# Nanobody designs against a Micromonosporaceae restriction endonuclease

Target, a restriction endonuclease from Micromonosporaceae (possibly one domain of it): MPAGSRGDRQVFVYRFDFGGGEREVVSLLESDWAFRHGLRADGILGSVRAGANPDDLGPADVEENDVFVRLLSTVVQDNIGQSDFLRREARKQGAGYVYLIDGRTSNPGGRVPPEDILGAVEVKDGQGVAGSYRHNPRHRLLTAAGWFRLPDELESALQRRLRVRTAD

Starting nanobody, numbered sequentially like the target: QVQLVETGGGLVQAGGSLRLSCAASGNIGNIQRTGWFRQAPGKQRELVAAISSDDDIDYADSVKGRFTISRDNTKGSVYLQMNSLKPEDTAVYYCAALVKGSARYYREYWGRGTQVTVSS

Folding the sequences together gives this model.
């Protein structure tokens, strides 16, 4: 998906047929990258339940992968302090907490469902407090409103982090 | 379903050559890429070489200039010619195929592997 798209984020489903070790998983990594490098545990959003349609996944079809959720939380923690998103929202707020609201939510200015809150940052004197980001464990990667959506700066950071190769 | 069978592994002296073959059978019309991967004891599996249906070729840096991947369009086989072999090339070599099911759905198939041992 191009940057700035308003539609569903692009995900890919992979089925590994390695004898008796079949697995069906969801990743953000496109097929050329995934084939060349394989999928690390932290590059797998979740596993797909048996019988699900890989072209039309709903929330009941995907079991979230905690390793990916921790990677996502770390990416946000490491990058939100420098984001244009936080700068703007912290100035408006002045003090208290800025909530990182999932971009898929239809009414972000109203009552936001808990599953659409990614986390929160403490704000003081119109600025985010360094190191204060806390992930919301009730956030879900996939809801009836679709896959999670991040502000562009955080999305770019996530995409880069997913492609960092680690020596074994 | 796609089945992959590797042949051509064995024991060879350093500096020698081997040719691996990967025979694919079954519903092979949607294979997007076929590749050779290797896994040495205690190491992660790594790409060695891959060839796409459009003949785009990709090599690991460690094998460039020594290994050549090719496809025989008459037989539908994919080959890995391994020259100037080093003890570091010792590994189980696997053939793998990436098959497109839909725009966003892919299957990976793997052979059982063939052992390559390079003695010093």
């Amino acid at each position: 998906m191009p940057a700035g798209s308003r539609g569903d984020r692009q995900v890919f489903v992979y089925r590994f047929d390695f004898g008796g070790g079949e697995r069906e998983v969801v990743s953000l990594l496109e097929s050329d990258w995934a084939f060349r490098h394989g999928l690390r545990a932290d590059g797998i959003l979740g596993s797909v339940r048996a019988g699900a349609n890989p072209d039309d996944l709903g929330p009941a079809d995907v079991e979230e992968n905690d390793v990916f959720v921790r990677l996502l939380s770390t990416v946000v923690q490491d990058n939100i302090g420098q984001s244009d998103f936080l700068r703007r929202e912290a100035r408006k707020q002045g003090a208290g907490y800025v909530y990182l609201i999932d971009g898929r939510t239809s009414n972000p200015g109203g009552r936001v469902p808990p599953e659409d809150i990614l986390g929160a940052v403490e704000v003081k004197d119109g600025q985010g407090v360094a190191g204060s980001y806390r992930h919301n464990p009730r956030h879900r990667l996939l809801t009836a409103a679709g896959w999670f959506r991040l502000p562009d700066e955080l999305e770019s950071a996530l995409q880069r982090r997913l492609r960092v190769r680690t020596a074994d | 379903q796609v089945q992959l069978v590797e042949t051509g592994g064995g024991l060879v002296q350093a500096g020698g050559s081997l040719r691996l073959s990967c025979a694919a059978s079954g519903n092979i019309g949607n294979i997007q890429r076929t590749g050779w991967f290797r896994q040495a004891p205690g190491k992660q599996r790594e790409l060695v070489a891959a060839i796409s249906s459009d003949d785009d070729i990709d090599y690991a840096d460690s094998v460039k200039g020594r290994f050549t991947i090719s496809r025989d369009n008459t037989k539908g086989s994919v080959y890995l010619q391994m020259n100037s072999l080093k003890p570091e090339d010792t590994a189980v070599y696997y053939c793998a195929a990436l098959v497109k099911g839909s725009a966003r759905y892919y299957r990976e198939y793997w052979g059982r592997g063939t052992q390559v041992t390079v003695s010093s």

All structures and binding outcomes here came from prediction, and none was measured.

## R33I + G35S + R104K

The R33I + G35S + R104K variant was predicted to bind far less strongly than the starting design, the first incumbent. Binder R33 in CDR1 had formed a salt bridge with target D32 and rested against target F35, which binder G35 just grazed. R104 in CDR3 had lain against target Q10 and F12, its backbone hydrogen-bonded to target V13. The variant had no reliable pose, and no single change could be blamed.

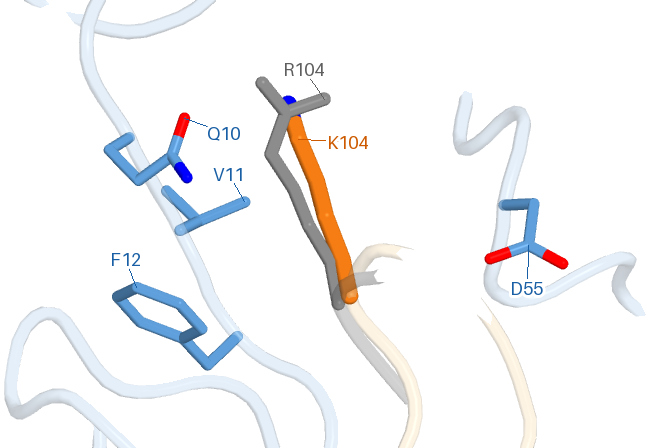
R104K near target Q10, F12 and D55, with the old side chain gray, the new one orange and the target blue. Dashes in these pictures mark polar contacts in a single prediction; the discussion ignores those that don't recur across predictions.

## L98N + R104W

As a result of L98N + R104W, predicted affinity decreased sharply. Binder L98 in CDR3 had sat against S31 and F35 on a target helix. Asparagine put a polar amide at that largely nonpolar contact, while tryptophan added bulk at binder position 104. Either could have hurt, but the model found no convincing complex to inspect.

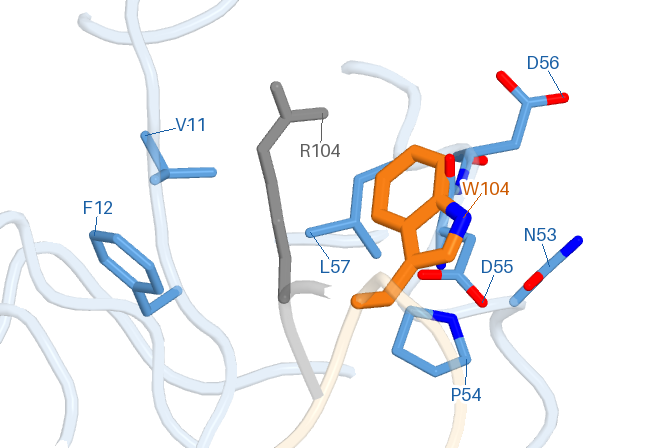
R104W, overlaid on the incumbent's pose, near target V11, F12, P54 and D55.

## R104I

R104I made predicted binding stronger, and this design became the incumbent. Isoleucine kept the backbone hydrogen bond to target V13 but gave up arginine's contacts with target Q10 and F12, so the contacts did not explain the gain. Beta-branched residues favor extended backbones, and I104 may have steadied CDR3 where it paired with the target strand.

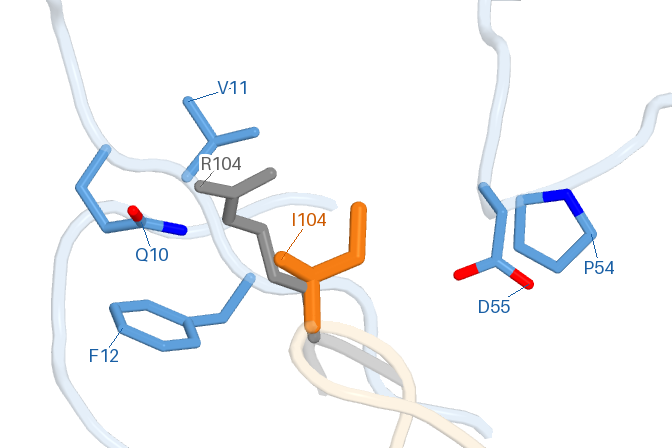
R104I near target Q10, V11 and F12.

## G35R + D58N + I104L

With G35R + D58N + I104L, predicted binding went down steeply, and no dependable pose emerged. Arginine put a long, charged chain where binder G35 had skimmed target F35. D58N removed the charge behind a salt bridge from CDR2 to target R36, and I104L removed the beta branch beside target V13. Their effects could not be separated here.

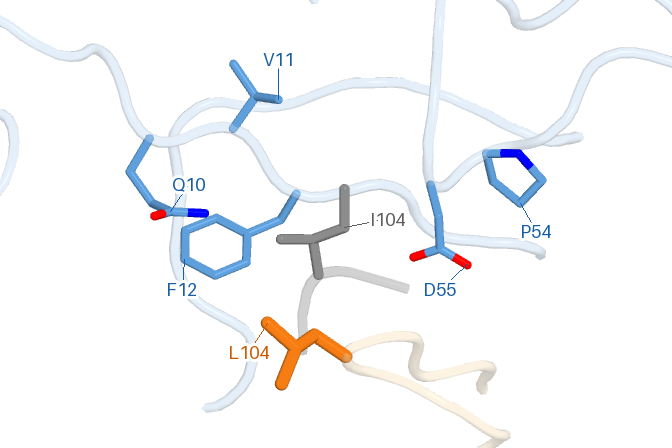
I104L, overlaid on the incumbent's pose, near target Q10, V11 and F12.

## L98V

The L98V variant was expected to bind much less strongly than the incumbent. Leucine had reached both target S31 and F35, whereas the shorter valine reached only F35. New contacts from binder R33 to target D32 and from binder Y109 to target D17 did not compensate. This isolated change suggested that position 98 needed leucine's reach and shape as well as its hydrophobicity.

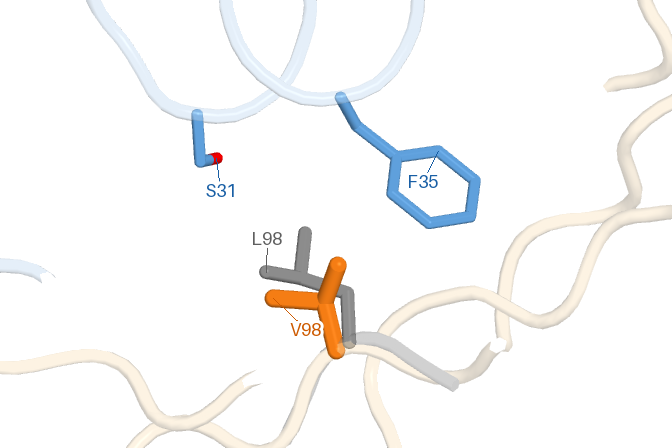
L98V beside target S31 and F35.

## G35R + S102Y + Y105R

As a result of G35R + S102Y + Y105R, computed affinity fell heavily, and the binder could not be placed with confidence. In CDR3, S102 had hydrogen-bonded to target D55, while Y105 had lain across target V13, R15, E24 and P54 and hydrogen-bonded to E24. Arginine at 105 might have been repelled by target R15, although crowding at binder position 35 or 102 could also have explained the loss.

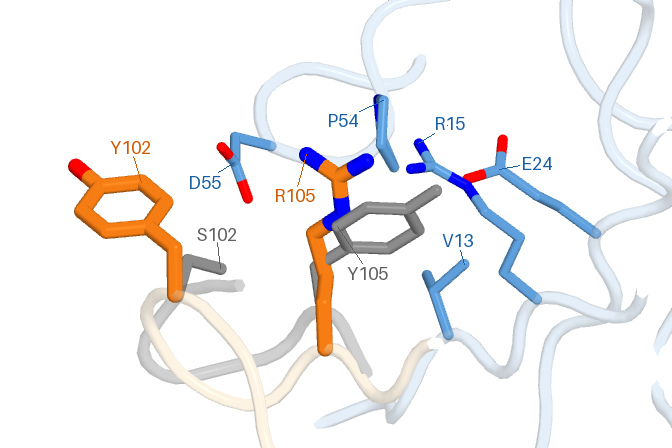
Y105R and S102Y near target V13, R15, E24, P54 and D55.

## R33L + L98D + S102F

R33L + L98D + S102F made modelled binding far weaker and left no trustworthy pose. Leucine could not form binder R33's salt bridge to target D32, and phenylalanine lacked S102's hydroxyl for target D55. Aspartate at binder position 98 brought a charge to the contact with target F35, where burying it would plausibly have been costly.

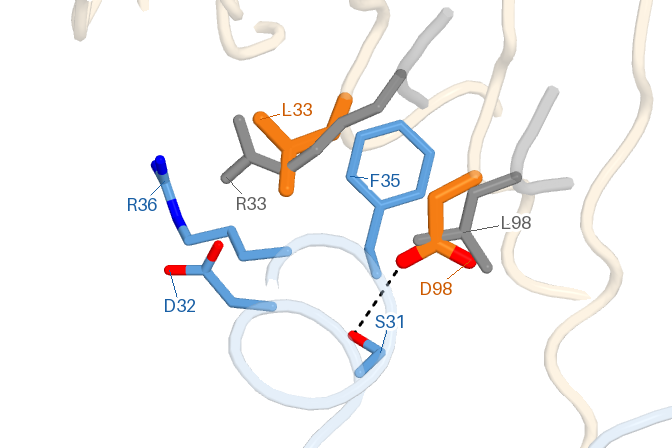
R33L and L98D near target S31, D32, F35 and R36.

## D58N + L98M + A103P

With D58N + L98M + A103P, expected binding dropped a long way. The design neutralized the binder's partner for target R36 and put a more flexible chain against target S31 and F35. It also placed proline in CDR3 where A103 had brushed target F12, just before the stretch that paired with the target strand. No pose was credible, and the cause remained open.

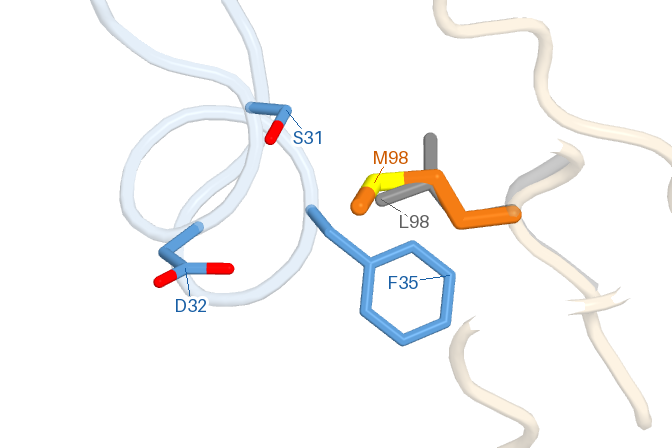
L98M, overlaid on the incumbent's pose, near target S31, D32 and F35.

## G35R

The G35R variant was predicted to bind far less strongly, and it had no settled pose. Binder G35 had made only glancing contact with target F35, but its lack of a side chain likely left room for the ring. Because arginine was this damaging alone, the earlier designs containing it said little about their other changes.

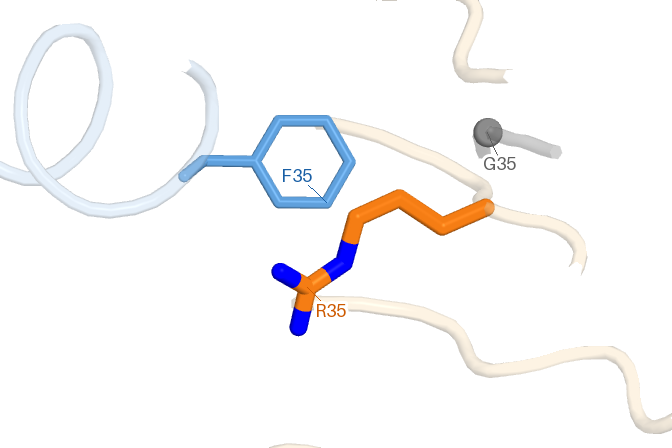
Binder G35R beside target F35.

## Y105M

As a result of Y105M, predicted affinity decreased greatly. Methionine still touched target V13, R15, E24 and P54, but it lost the hydrogen bond to E24. Binder R107 gained salt bridges to target D17 and E22 without rescuing the design. Covering this patch was apparently not enough, and tyrosine's hydroxyl, its flat ring or both seemed to matter.

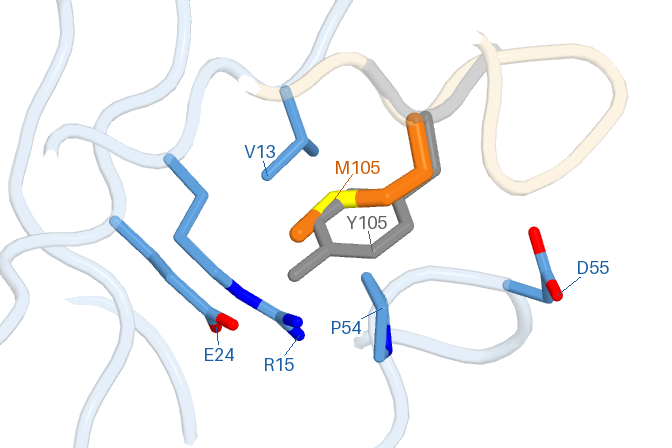
Y105M among target V13, R15, E24 and P54.

## A97F + Y105I

A97F + Y105I made computed binding much weaker. Phenylalanine at CDR3 position 97 only grazed target F35, as alanine had. Isoleucine at 105 touched target P54 and D55 but lost tyrosine's contacts with V13, R15 and E24, including the hydrogen bond. Binder Y109 picked up target D17. The result again pointed to a need for tyrosine, though A97F may have contributed.

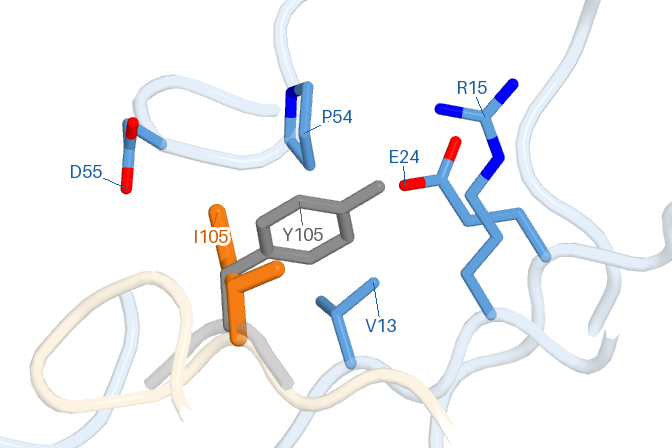
Y105I near target V13, R15, E24, P54 and D55.

## N30A + R33V + S52N

With N30A + R33V + S52N, predicted binding went up, and all three changes joined R104I in the new incumbent. Binder V33 sat against target D32 and F35 without arginine's salt bridge, showing that the bridge was dispensable in this setting. N52 in CDR2 lightly touched target D32, whereas serine had made no consistent contact. CDR1 position 30 had no lasting target contact before or after.

Elsewhere, binder L98 reached target F16, and R107 formed a salt bridge with target E22. The binder may have seated more snugly, but no change could be credited alone.

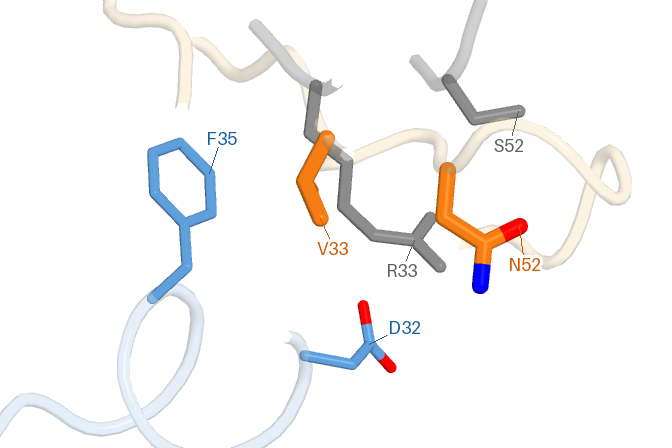
R33V and S52N near target D32 and F35.

## V33P + L98F

The V33P + L98F variant was expected to bind far less strongly than the new incumbent. Binder V33 and L98 had both flanked target F35, with V33 also touching target D32 and L98 touching F16 and S31. Proline may have distorted CDR1, or phenylalanine may have overfilled leucine's space. The predicted complex was too uncertain to tell.

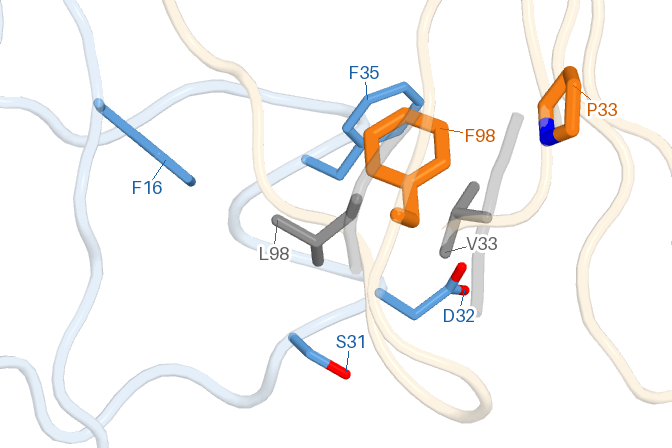
L98F and V33P, overlaid on the incumbent's pose, near target F16, S31, D32 and F35.

## A50S + Y106A + R107P

As a result of A50S + Y106A + R107P, modelled affinity decreased steeply, with no reliable pose. Binder Y106 had made backbone hydrogen bonds to target V13 and R15, its ring lying against Y14 and S31. R107 had rested on target R15 despite their like charges and formed a salt bridge with E22. Removing the ring and putting proline into this paired strand were both plausible causes. A50S, in CDR2 at the fringe of target F35 and R36, could not be judged separately.

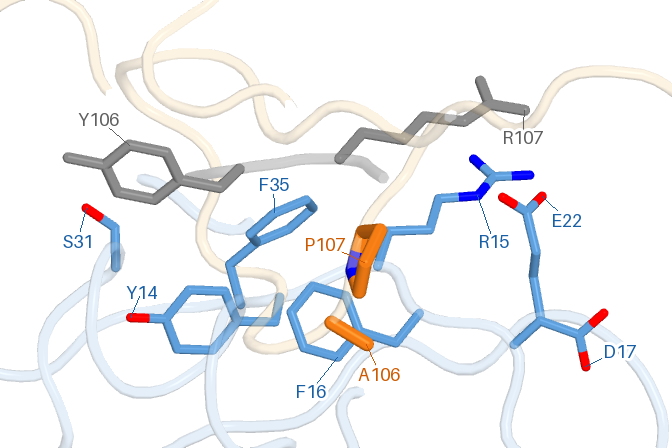
Y106A and R107P, overlaid on the incumbent's pose, near target Y14, R15, E22 and S31.

## A97P

A97P made predicted binding far weaker and gave no convincing complex. Binder A97 had scarcely met target F35, so lost contact was an unlikely explanation. Proline lacks a backbone NH and restricts the chain, so it may have disturbed the base of CDR3 and displaced the neighboring A96 and L98 from target F35.

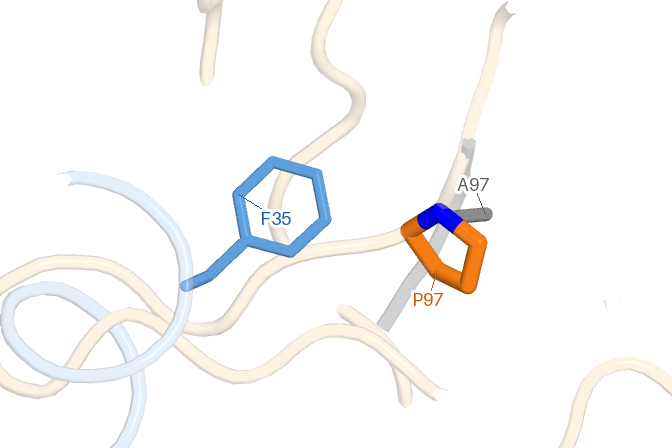
A97P, overlaid on the incumbent's pose, near target F35.

## A50D

With A50D, expected binding stayed about the same, and the incumbent was kept. Alanine had only brushed target F35 and R36. Aspartate pressed against both and formed a salt bridge with R36, while binder V33 lost contact with target D32. That loss, or the cost of stripping water from the carboxylate, may have offset the new bridge.

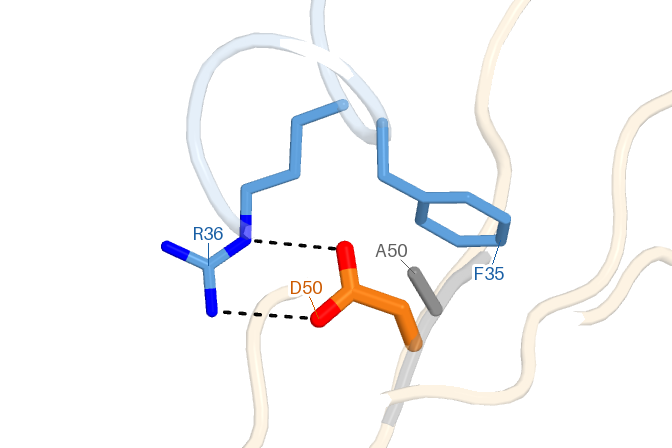
A50D beside target F35 and R36.

## N52L + E108L

The N52L + E108L variant was predicted to bind more strongly, and it became the incumbent. Binder L52 lay against target D32 and R36, where asparagine had just reached D32. In CDR3, L108 kept glutamate's backbone hydrogen bond to target R15 and its contact with F16, and also touched target F35. A nonpolar chain plausibly suited those aromatic rings better than a carboxylate.

Binder A50 also settled against target F35, and S53 hydrogen-bonded to target D32, while D58 lost its close packing with target R36 but kept the salt bridge. Neither leucine was tested alone.

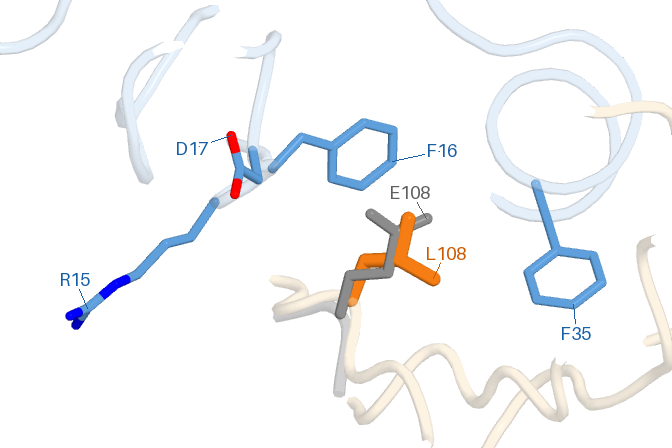
E108L near target R15, F16 and F35.

## V33K

As a result of V33K, predicted affinity roughly held, and the incumbent stayed. Lysine kept valine's contacts with target D32 and F35, added target S31 and restored a salt bridge to D32. However, binder S53 lost its hydrogen bonding to D32, and binder D56 replaced D54 as the like charge near it. One polar interaction seemed to have been traded for another.

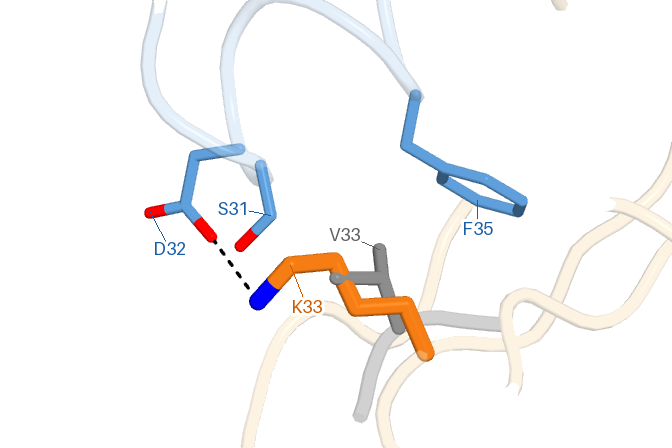
V33K near target S31, D32 and F35.

## What the predictions favor against this target

The best design carried N30A + R33V + S52L + R104I + E108L relative to the start. It was predicted to bind far more strongly, with a confidently modelled interface.

Final nanobody: QVQLVETGGGLVQAGGSLRLSCAASGNIGAIQVTGWFRQAPGKQRELVAAILSDDDIDYADSVKGRFTISRDNTKGSVYLQMNSLKPEDTAVYYCAALVKGSAIYYRLYWGRGTQVTVSS

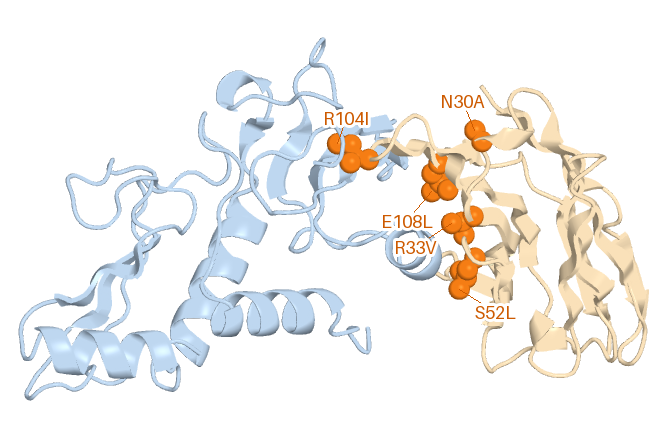
The final complex, with the target pale blue, the binder pale orange and side chains that differ from the start as orange spheres.

The predictions favored a hydrophobic cradle around target F35, built from binder V33, F37, A50, A96, L98 and L108. Leucine was the preferred residue at 98, where valine alone was very costly. Binder position 35 appeared to need to stay small, although only arginine was tested by itself.

They also favored an extended CDR3, with the backbone of binder I104, Y106 and L108 paired to target V13 and R15. Isoleucine did better than arginine at 104, and tyrosine was preferred at 105, where it could cover the surface and hydrogen-bond to target E24. The best design also retained Y106's ring against target Y14 and S31, S102's hydrogen bond to target D55 and R107's salt bridge to target E22.

At target D32 and R36, the favored arrangement combined nonpolar contact from binder L47 and L52 with polar bonds from S53 and D58. Extra salt bridges from binder position 33 or 50 brought no predicted gain. The changes to avoid were arginine at binder position 35, shortening L98, replacing Y105 and proline at 97. Prolines at 33, 103 and 107 were also suspect, though they appeared only alongside other changes.